Side-chain edits in an antibody Fv against an ACB domain-containing protein

The target, an ACB domain-containing protein from sordariomyceta: MTAFEDAVKDSKKLTSKPSNDDLLELYGLYKVATGEDISKAENPGTFDLKGKAKKRAWQKIVDEGISQEQAQERYVKLVEEMKTKYGYDADKVPEAVGSS

The starting Fv: VH: QVQLQQSDAELVKPGASVKISCKASGYTFTEHNMHWVKQKPEQGLEWIGYINPDDGSTKYNEKFKGKATLTADKSSSTAYMQLNSLTSEDSAVYFCKMPGIAYWGQGTTLTVSS VL: DIVMTQSQKFMSTSLGNRVSVTCKASQNVGNLLAWFQQKPGQSPKTLIYSASNRASGVPDRFTGSGSGTDFTLTINNVQSEDLAEYFCQQNIRSPYTFGGGTKLEIK

Modelled complex:
Amino acid sequence: MTAFEDAVKDSKKLTSKPSNDDLLELYGLYKVATGEDISKAENPGTFDLKGKAKKRAWQKIVDEGISQEQAQERYVKLVEEMKTKYGYDADKVPEAVGSS
Amino acid sequence: QVQLQQSDAELVKPGASVKISCKASGYTFTEHNMHWVKQKPEQGLEWIGYINPDDGSTKYNEKFKGKATLTADKSSSTAYMQLNSLTSEDSAVYFCKMPGIAYWGQGTTLTVSS
Amino acid sequence: DIVMTQSQKFMSTSLGNRVSVTCKASQNVGNLLAWFQQKPGQSPKTLIYSASNRASGVPDRFTGSGSGTDFTLTINNVQSEDLAEYFCQQNIRSPYTFGGGTKLEIK
């Protein structure tokens, strides 16, 4: 299991809800870290404010020009910080399948 | 600037209850759990539990179940810890703290004396 | 419960020296280990989080190292204001336990 895969699992065991800014950064890093191509992504609908914010966050990471590996490293680092900032419990059972 | 301001020291008799407050400012209260810690000189620091101020859910150290009850009031950004059935073993300094880069309240000294 | 052991209860040193405070966990805690400084009559202050990251405003003469079960807080160029008790705490799972503390005295 890679450090990135561990971080993805750990991000679901935070004991308080992260800020929207941290969640959006984590989302953008995840999309680049998994190699998704933003040019092929569907545009959010006119009134889909959550979807628009997510695509902007993804585009921001794309614009930084980092590699998939660099995005994975940053994802791991951000989750490490979030475990401290929001609290962590290794024994926590994630509440919802398909959460977000 | 993050600040956790705790209520004043308490002197109480055995068998009584006390409610200690921790008022938070400088951050979004509902985005972080509030933790409580007990300190006695001879026994060091003990984690009591936390409350999630967003939904009111709690996690307790088993040692403190039945002794401590944690609550939070979103509208005043204040967390509370009630201690019941006080004995001399409950005499300590109690701290609230948030997780992360650790802002601690100033502490509330509880003295249980007959 | 994870037991956090600080084997040295007291340490004595001189100004300008280097001192290391150790903390051993009974189980793997990864890097979820914090160090706190508590001066007499004061509340604790976070020095280090995530084993090696200094909290804001903490002088760079404080460093944290280690992972898993063995952790060290190193204080270089000890200053008189470093007279304090130092605690570790694991943050990997509840109950979030503390070490017993190490009191640093300055000769």

The site spans a target loop from Thr15 to Ser19, helical residues Glu80 and Lys83 to Tyr86, and the following loop from Gly87 to Asp91. Numbering is sequential along each chain, and binder residues are marked VH or VL. All structures and outcomes are computed predictions and may not reflect real binding. Each variant is compared with the parent sequence, the best design up to that point.

The first edit is VL isoleucine 92 to phenylalanine, in CDR-L3. The isoleucine lies against target Tyr88 and Ala90 and shares a backbone hydrogen bond with Ala90. In simulations, the variant is predicted to bind more favorably, and it becomes the parent sequence. Phenylalanine keeps these contacts, and VL Ser94 gains a hydrogen bond to target Asp89, although VH His32 loses target Lys85. The ring may fit Tyr88 somewhat better.

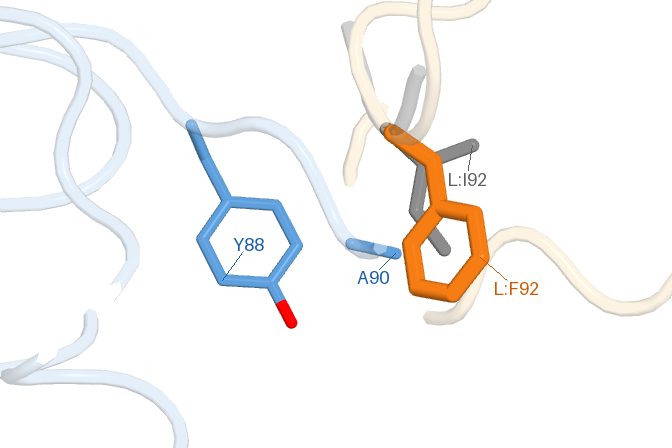
VL isoleucine 92 to phenylalanine beside target Tyr88 and Ala90, with the old side chain gray, the new one orange and target residues blue. Dashes in these pictures mark polar contacts in a single prediction; the text counts only contacts that most of the models share.

VL phenylalanine 92 to leucine replaces that ring against target Tyr88 and Ala90. Predicted binding is far weaker than in the parent sequence. Leucine keeps Ala90 but loses Tyr88, and the bond from VL Ser94 to target Asp89 disappears. Its shape may seat the loop poorly.

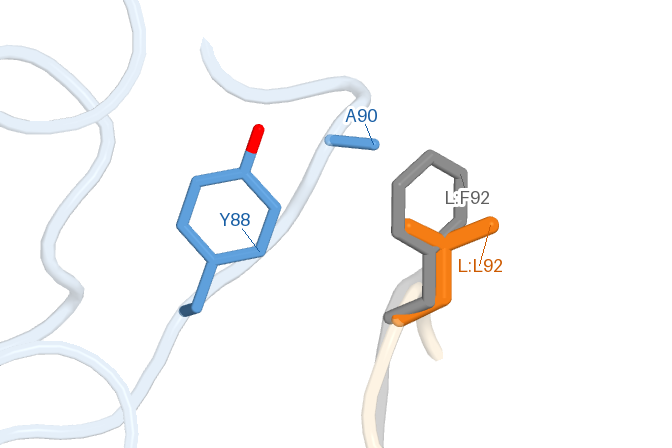
VL phenylalanine 92 to leucine, with target Tyr88 and Ala90.

VL tyrosine 96 to histidine alters a CDR-L3 residue that hydrogen-bonds to the backbone of target Tyr88. The edit is expected to weaken binding greatly. Histidine only grazes Tyr88, while VH His32 regains target Lys85. The lost bond need not be the cause, since the imidazole itself may suit this spot poorly.

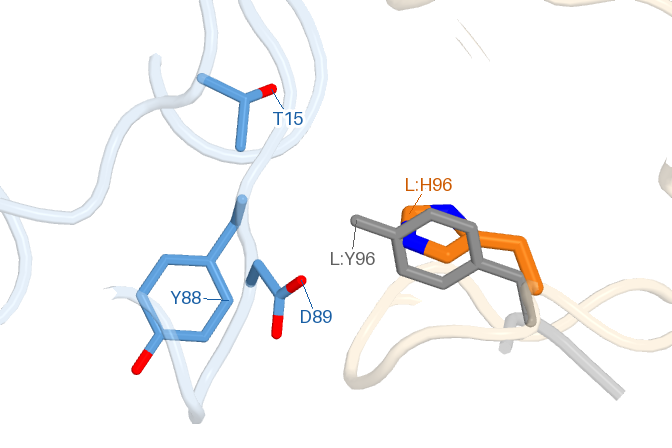
VL tyrosine 96 to histidine, with target Thr15, Tyr88 and Asp89.

VH tyrosine 50 to arginine, in CDR-H2, comes with VL serine 94 to threonine. The tyrosine rests against target Thr15, and the serine hydrogen-bonds to target Asp89. The variant is predicted to bind less favorably than the parent sequence. Both new residues make only marginal contact with those partners, so either loss could be responsible.

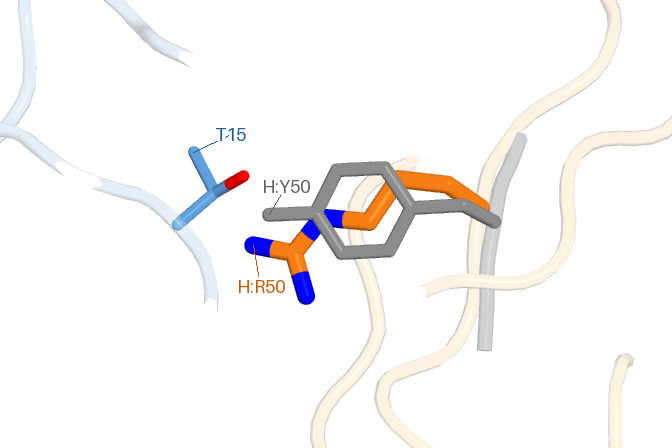
VH tyrosine 50 to arginine, with target Thr15.

VH asparagine 33 to serine shortens a CDR-H1 residue that hydrogen-bonds to target Thr15. The predicted interaction is stronger, and the edit is carried forward. Serine keeps Thr15 and bonds to target Ser16 through both side chain and backbone. VH Asp54 reaches target Lys17, and VH His32 recovers target Lys85. The smaller polar residue probably lets the two loops approach more closely.

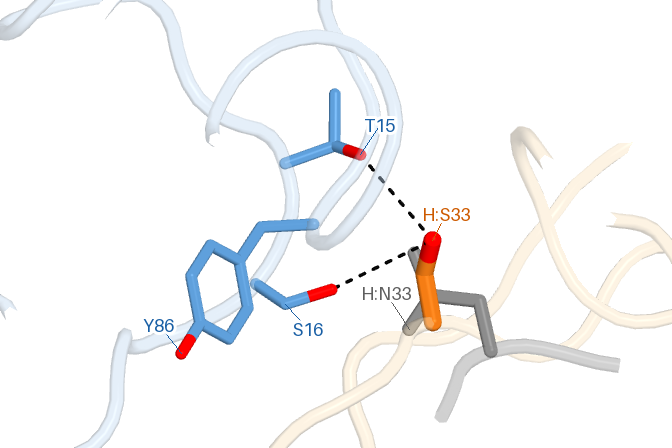
VH asparagine 33 to serine, with target Thr15, Ser16 and Tyr86.

VH glycine 100 to tyrosine adds a ring in CDR-H3, where the glycine shares a backbone hydrogen bond with target Thr84. This is expected to weaken binding. The tyrosine meets target Lys85, but the Thr84 bond is lost, and VH Glu31 replaces VH Ser33 in bonding to target Ser16. A side chain here may push the loop off the helix.

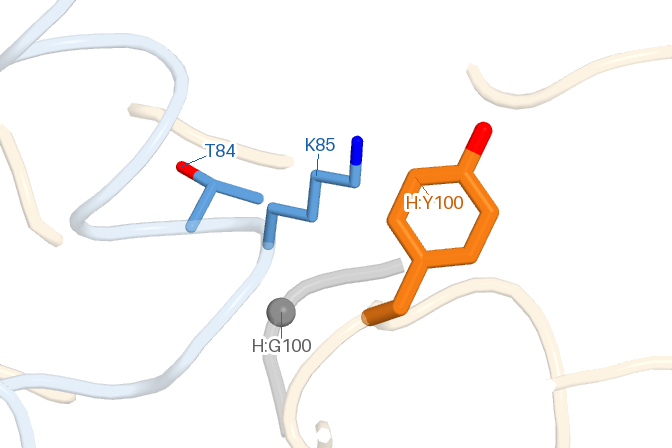
VH glycine 100 to tyrosine, with target Thr84 and Lys85.

VH serine 33 to tyrosine is paired with VL serine 94 to histidine. The serines hydrogen-bond to target Thr15 and Ser16, and to target Asp89, respectively. In simulations, the variant is predicted to bind far less favorably. The histidine still bonds to Asp89, while the tyrosine holds Thr15 but loses Ser16. VH Glu31 shifts from target Ser19 to Lys17, and VH His32 from target Lys85 to Ser16. Crowding of CDR-H1 is plausible, though neither edit is isolated.

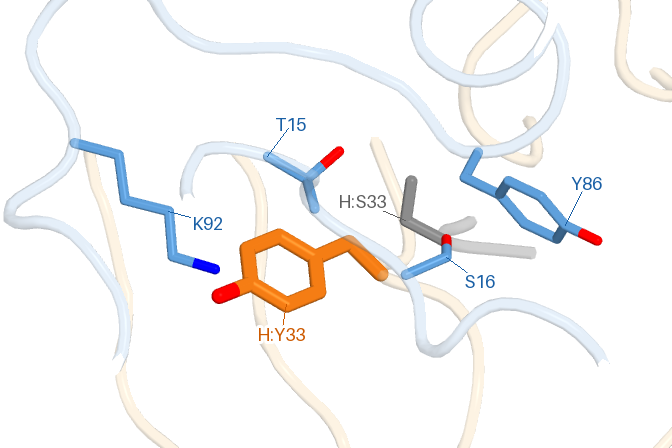
VH serine 33 to tyrosine, with target Thr15, Ser16, Tyr86 and Lys92.

VL leucine 32 to phenylalanine, in CDR-L1, accompanies VL serine 50 to asparagine, in CDR-L2. The leucine sits against target Lys83 and Tyr88, and the serine hydrogen-bonds to target Thr84. Computed binding is far weaker than in the parent sequence. Both larger residues keep these partners, and only a bond from VH Ser33 to target Ser16 is lost. The contacts do not explain so large a drop.

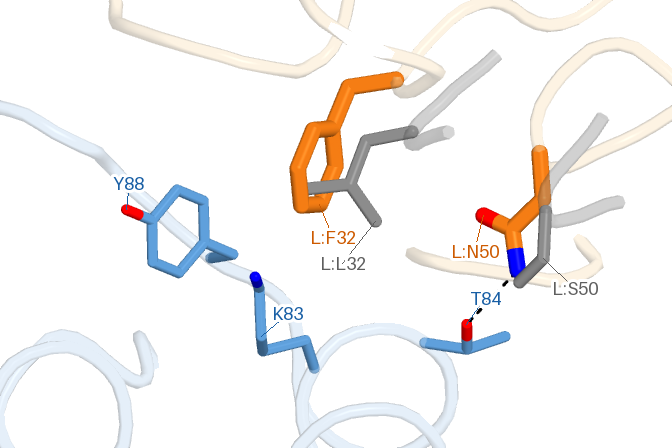
VL leucine 32 to phenylalanine and VL serine 50 to asparagine, with target Lys83, Thr84 and Tyr88.

VH glycine 100 to threonine puts a small branched residue at the backbone bond with target Thr84. The edit is expected to weaken binding. Threonine touches Thr84 but loses that bond, and VH Ser33 loses a bond to target Ser16. Together with the tyrosine result, this suggests that the close approach leaves little room for a side chain.

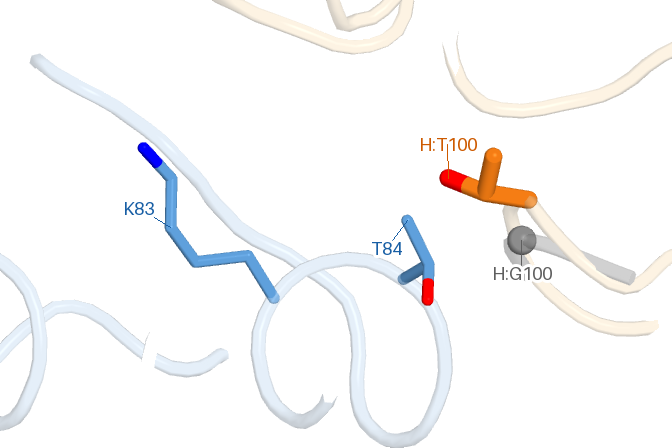
VH glycine 100 to threonine, with target Lys83 and Thr84.

VH histidine 32 to phenylalanine comes with VH alanine 102 to glycine. The histidine lies against target Lys85 and Tyr86 and hydrogen-bonds to the Lys85 backbone, while the alanine, in CDR-H3, has no lasting target contact. The variant is predicted to bind more favorably, and it becomes the parent sequence. Phenylalanine keeps both neighbors without the hydrogen bond, and the glycine likewise makes no stable contact. A nonpolar ring may suit Tyr86 and the lysine's aliphatic stem, but the gain could also come from a change in CDR-H3 shape.

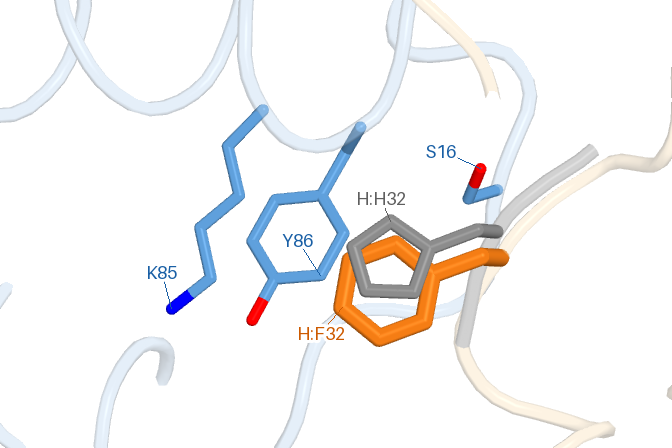
VH histidine 32 to phenylalanine, with target Ser16, Lys85 and Tyr86.

VL tyrosine 96 to serine removes a ring that now both touches target Tyr88 and bonds to its backbone. Predicted binding is about as strong as in the parent sequence, which is retained. Serine has no persistent target contact, while VH Ser33 settles against target Thr15 and VH Asn52 against target Ser16. These gains may offset the loss.

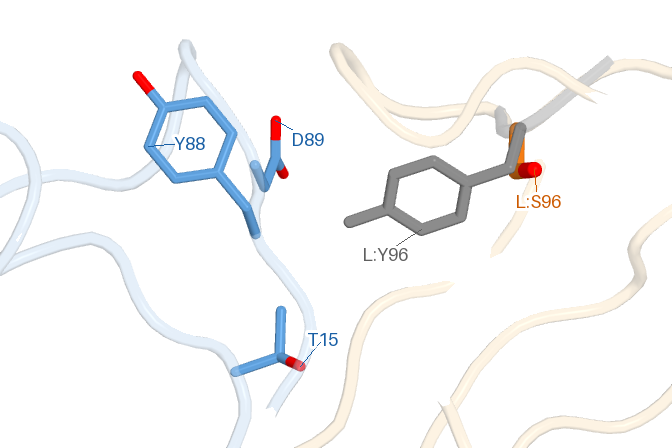
VL tyrosine 96 to serine, with target Thr15, Tyr88 and Asp89.

VL phenylalanine 92 to isoleucine restores the starting residue in place of the ring against target Tyr88 and Ala90. The edit is expected to leave binding roughly as it is, and is not kept. Only the backbone bond to Ala90 remains at this position, and VL Leu32 loses target Lys83. The earlier advantage of phenylalanine seems to depend on the surrounding sequence, and lost Tyr88 contact alone does not explain the leucine result.

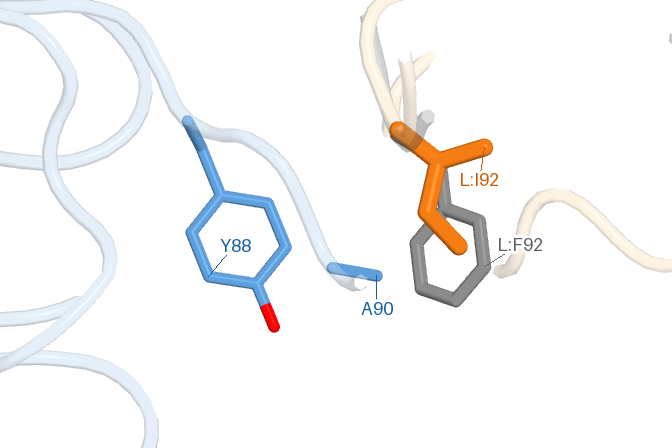
VL phenylalanine 92 to isoleucine, with target Tyr88 and Ala90.

VL tyrosine 96 to glutamate substitutes an acid for the ring that contacts and bonds to target Tyr88. In simulations, the variant is predicted to bind about as favorably, and the parent sequence stands. Glutamate hardly reaches Tyr88, and VH Ser33 again settles against target Thr15. The tyrosine's contacts appear dispensable in this background, so the histidine penalty may be specific to that residue or to the earlier parent sequence.

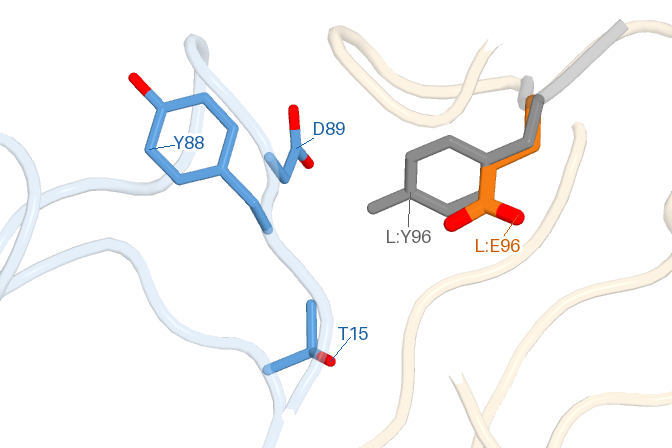
VL tyrosine 96 to glutamate, with target Thr15, Tyr88 and Asp89.

VH phenylalanine 32 to aspartate replaces the ring against target Lys85 and Tyr86. The modelled interaction is far weaker. Aspartate only brushes Lys85 and forms no salt bridge, while VH Glu31 loses target Ser19 and VH Ser33 loses target Ser16. A ring here probably helps position CDR-H1 as a whole.

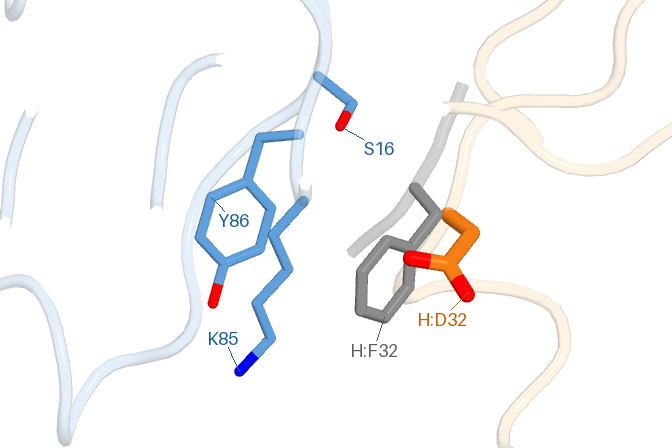
VH phenylalanine 32 to aspartate, with target Ser16, Lys85 and Tyr86.

VH tyrosine 50 to glutamine is combined with VL arginine 93 to asparagine. The tyrosine touches target Thr15, and the arginine, in CDR-L3, forms a salt bridge with target Asp91. The pair is expected to weaken binding greatly. No reliable binding arrangement emerges, so new contacts cannot be assigned. Losing the charge pair, the ring or both could be responsible.

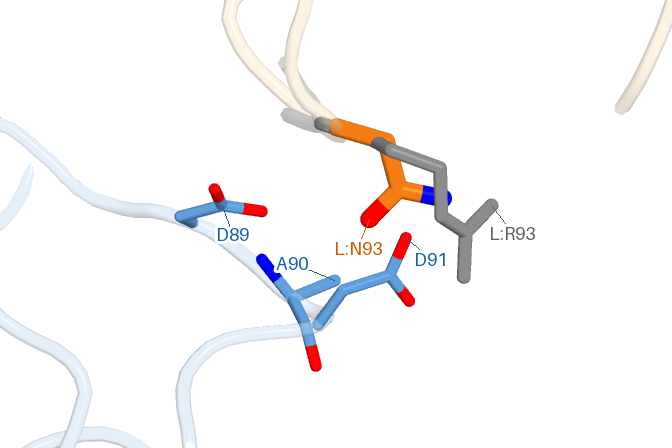
VL arginine 93 to asparagine, laid onto the parent sequence's pose, with target Asp89, Ala90 and Asp91.

VH proline 99 to phenylalanine enlarges a CDR-H3 residue resting against target Tyr86. In simulations, the variant is predicted to bind less favorably. The new ring covers target Lys85, Tyr86 and Gly87, but VH Phe32 loses Lys85 and Tyr86, and VH Glu31 loses target Ser19. The two rings probably compete for the same surface.

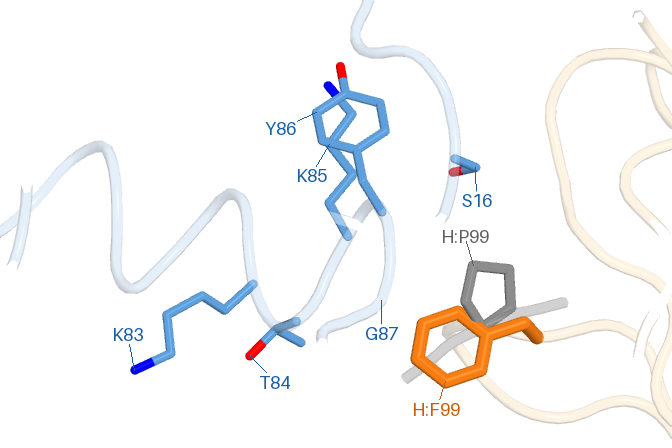
VH proline 99 to phenylalanine, with target Ser16, Lys83, Thr84, Lys85, Tyr86 and Gly87.

The best design carries VH Phe32, Ser33 and Gly102 with VL Phe92. Its modelled interface is confident, and it is predicted to bind far more favorably than the starting Fv.

Its sequence: VH: QVQLQQSDAELVKPGASVKISCKASGYTFTEFSMHWVKQKPEQGLEWIGYINPDDGSTKYNEKFKGKATLTADKSSSTAYMQLNSLTSEDSAVYFCKMPGIGYWGQGTTLTVSS VL: DIVMTQSQKFMSTSLGNRVSVTCKASQNVGNLLAWFQQKPGQSPKTLIYSASNRASGVPDRFTGSGSGTDFTLTINNVQSEDLAEYFCQQNFRSPYTFGGGTKLEIK

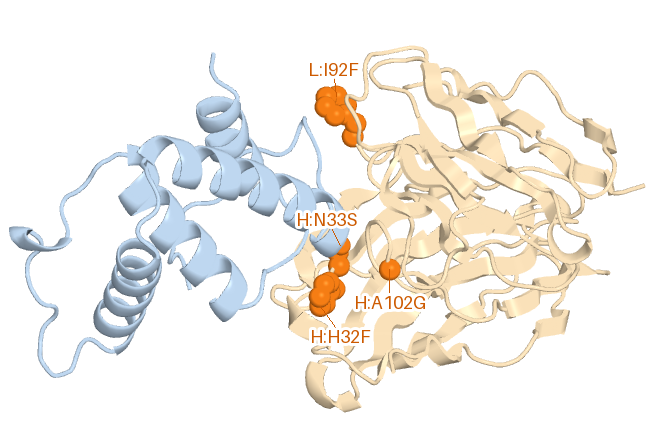
The final complex, with the target pale blue, the binder pale orange and side chains that differ from the start as orange spheres.

Against this target, the predictions favor a ring at VH 32 over target Lys85 and Tyr86, and a small hydrogen-bonding residue at VH 33 facing target Thr15 and Ser16. They favor keeping proline at VH 99 and glycine at VH 100, although the glycine's bond to target Thr84 is not among the final contacts. At VL 92, phenylalanine or isoleucine supports the backbone bond to target Ala90. VL 96 tolerates serine or glutamate in the final background.

The remaining preferences are less certain because they rest on paired edits: aromatic VH Tyr50 against target Thr15, VL Leu32 against target Lys83 and Tyr88, small VL Ser50, VL Ser94 bonding to target Asp89, and positively charged VL Arg93 opposite target Asp91. The predictions disfavor aspartate at VH 32, added bulk at VH 99 or 100, leucine at VL 92 and histidine at VL 96.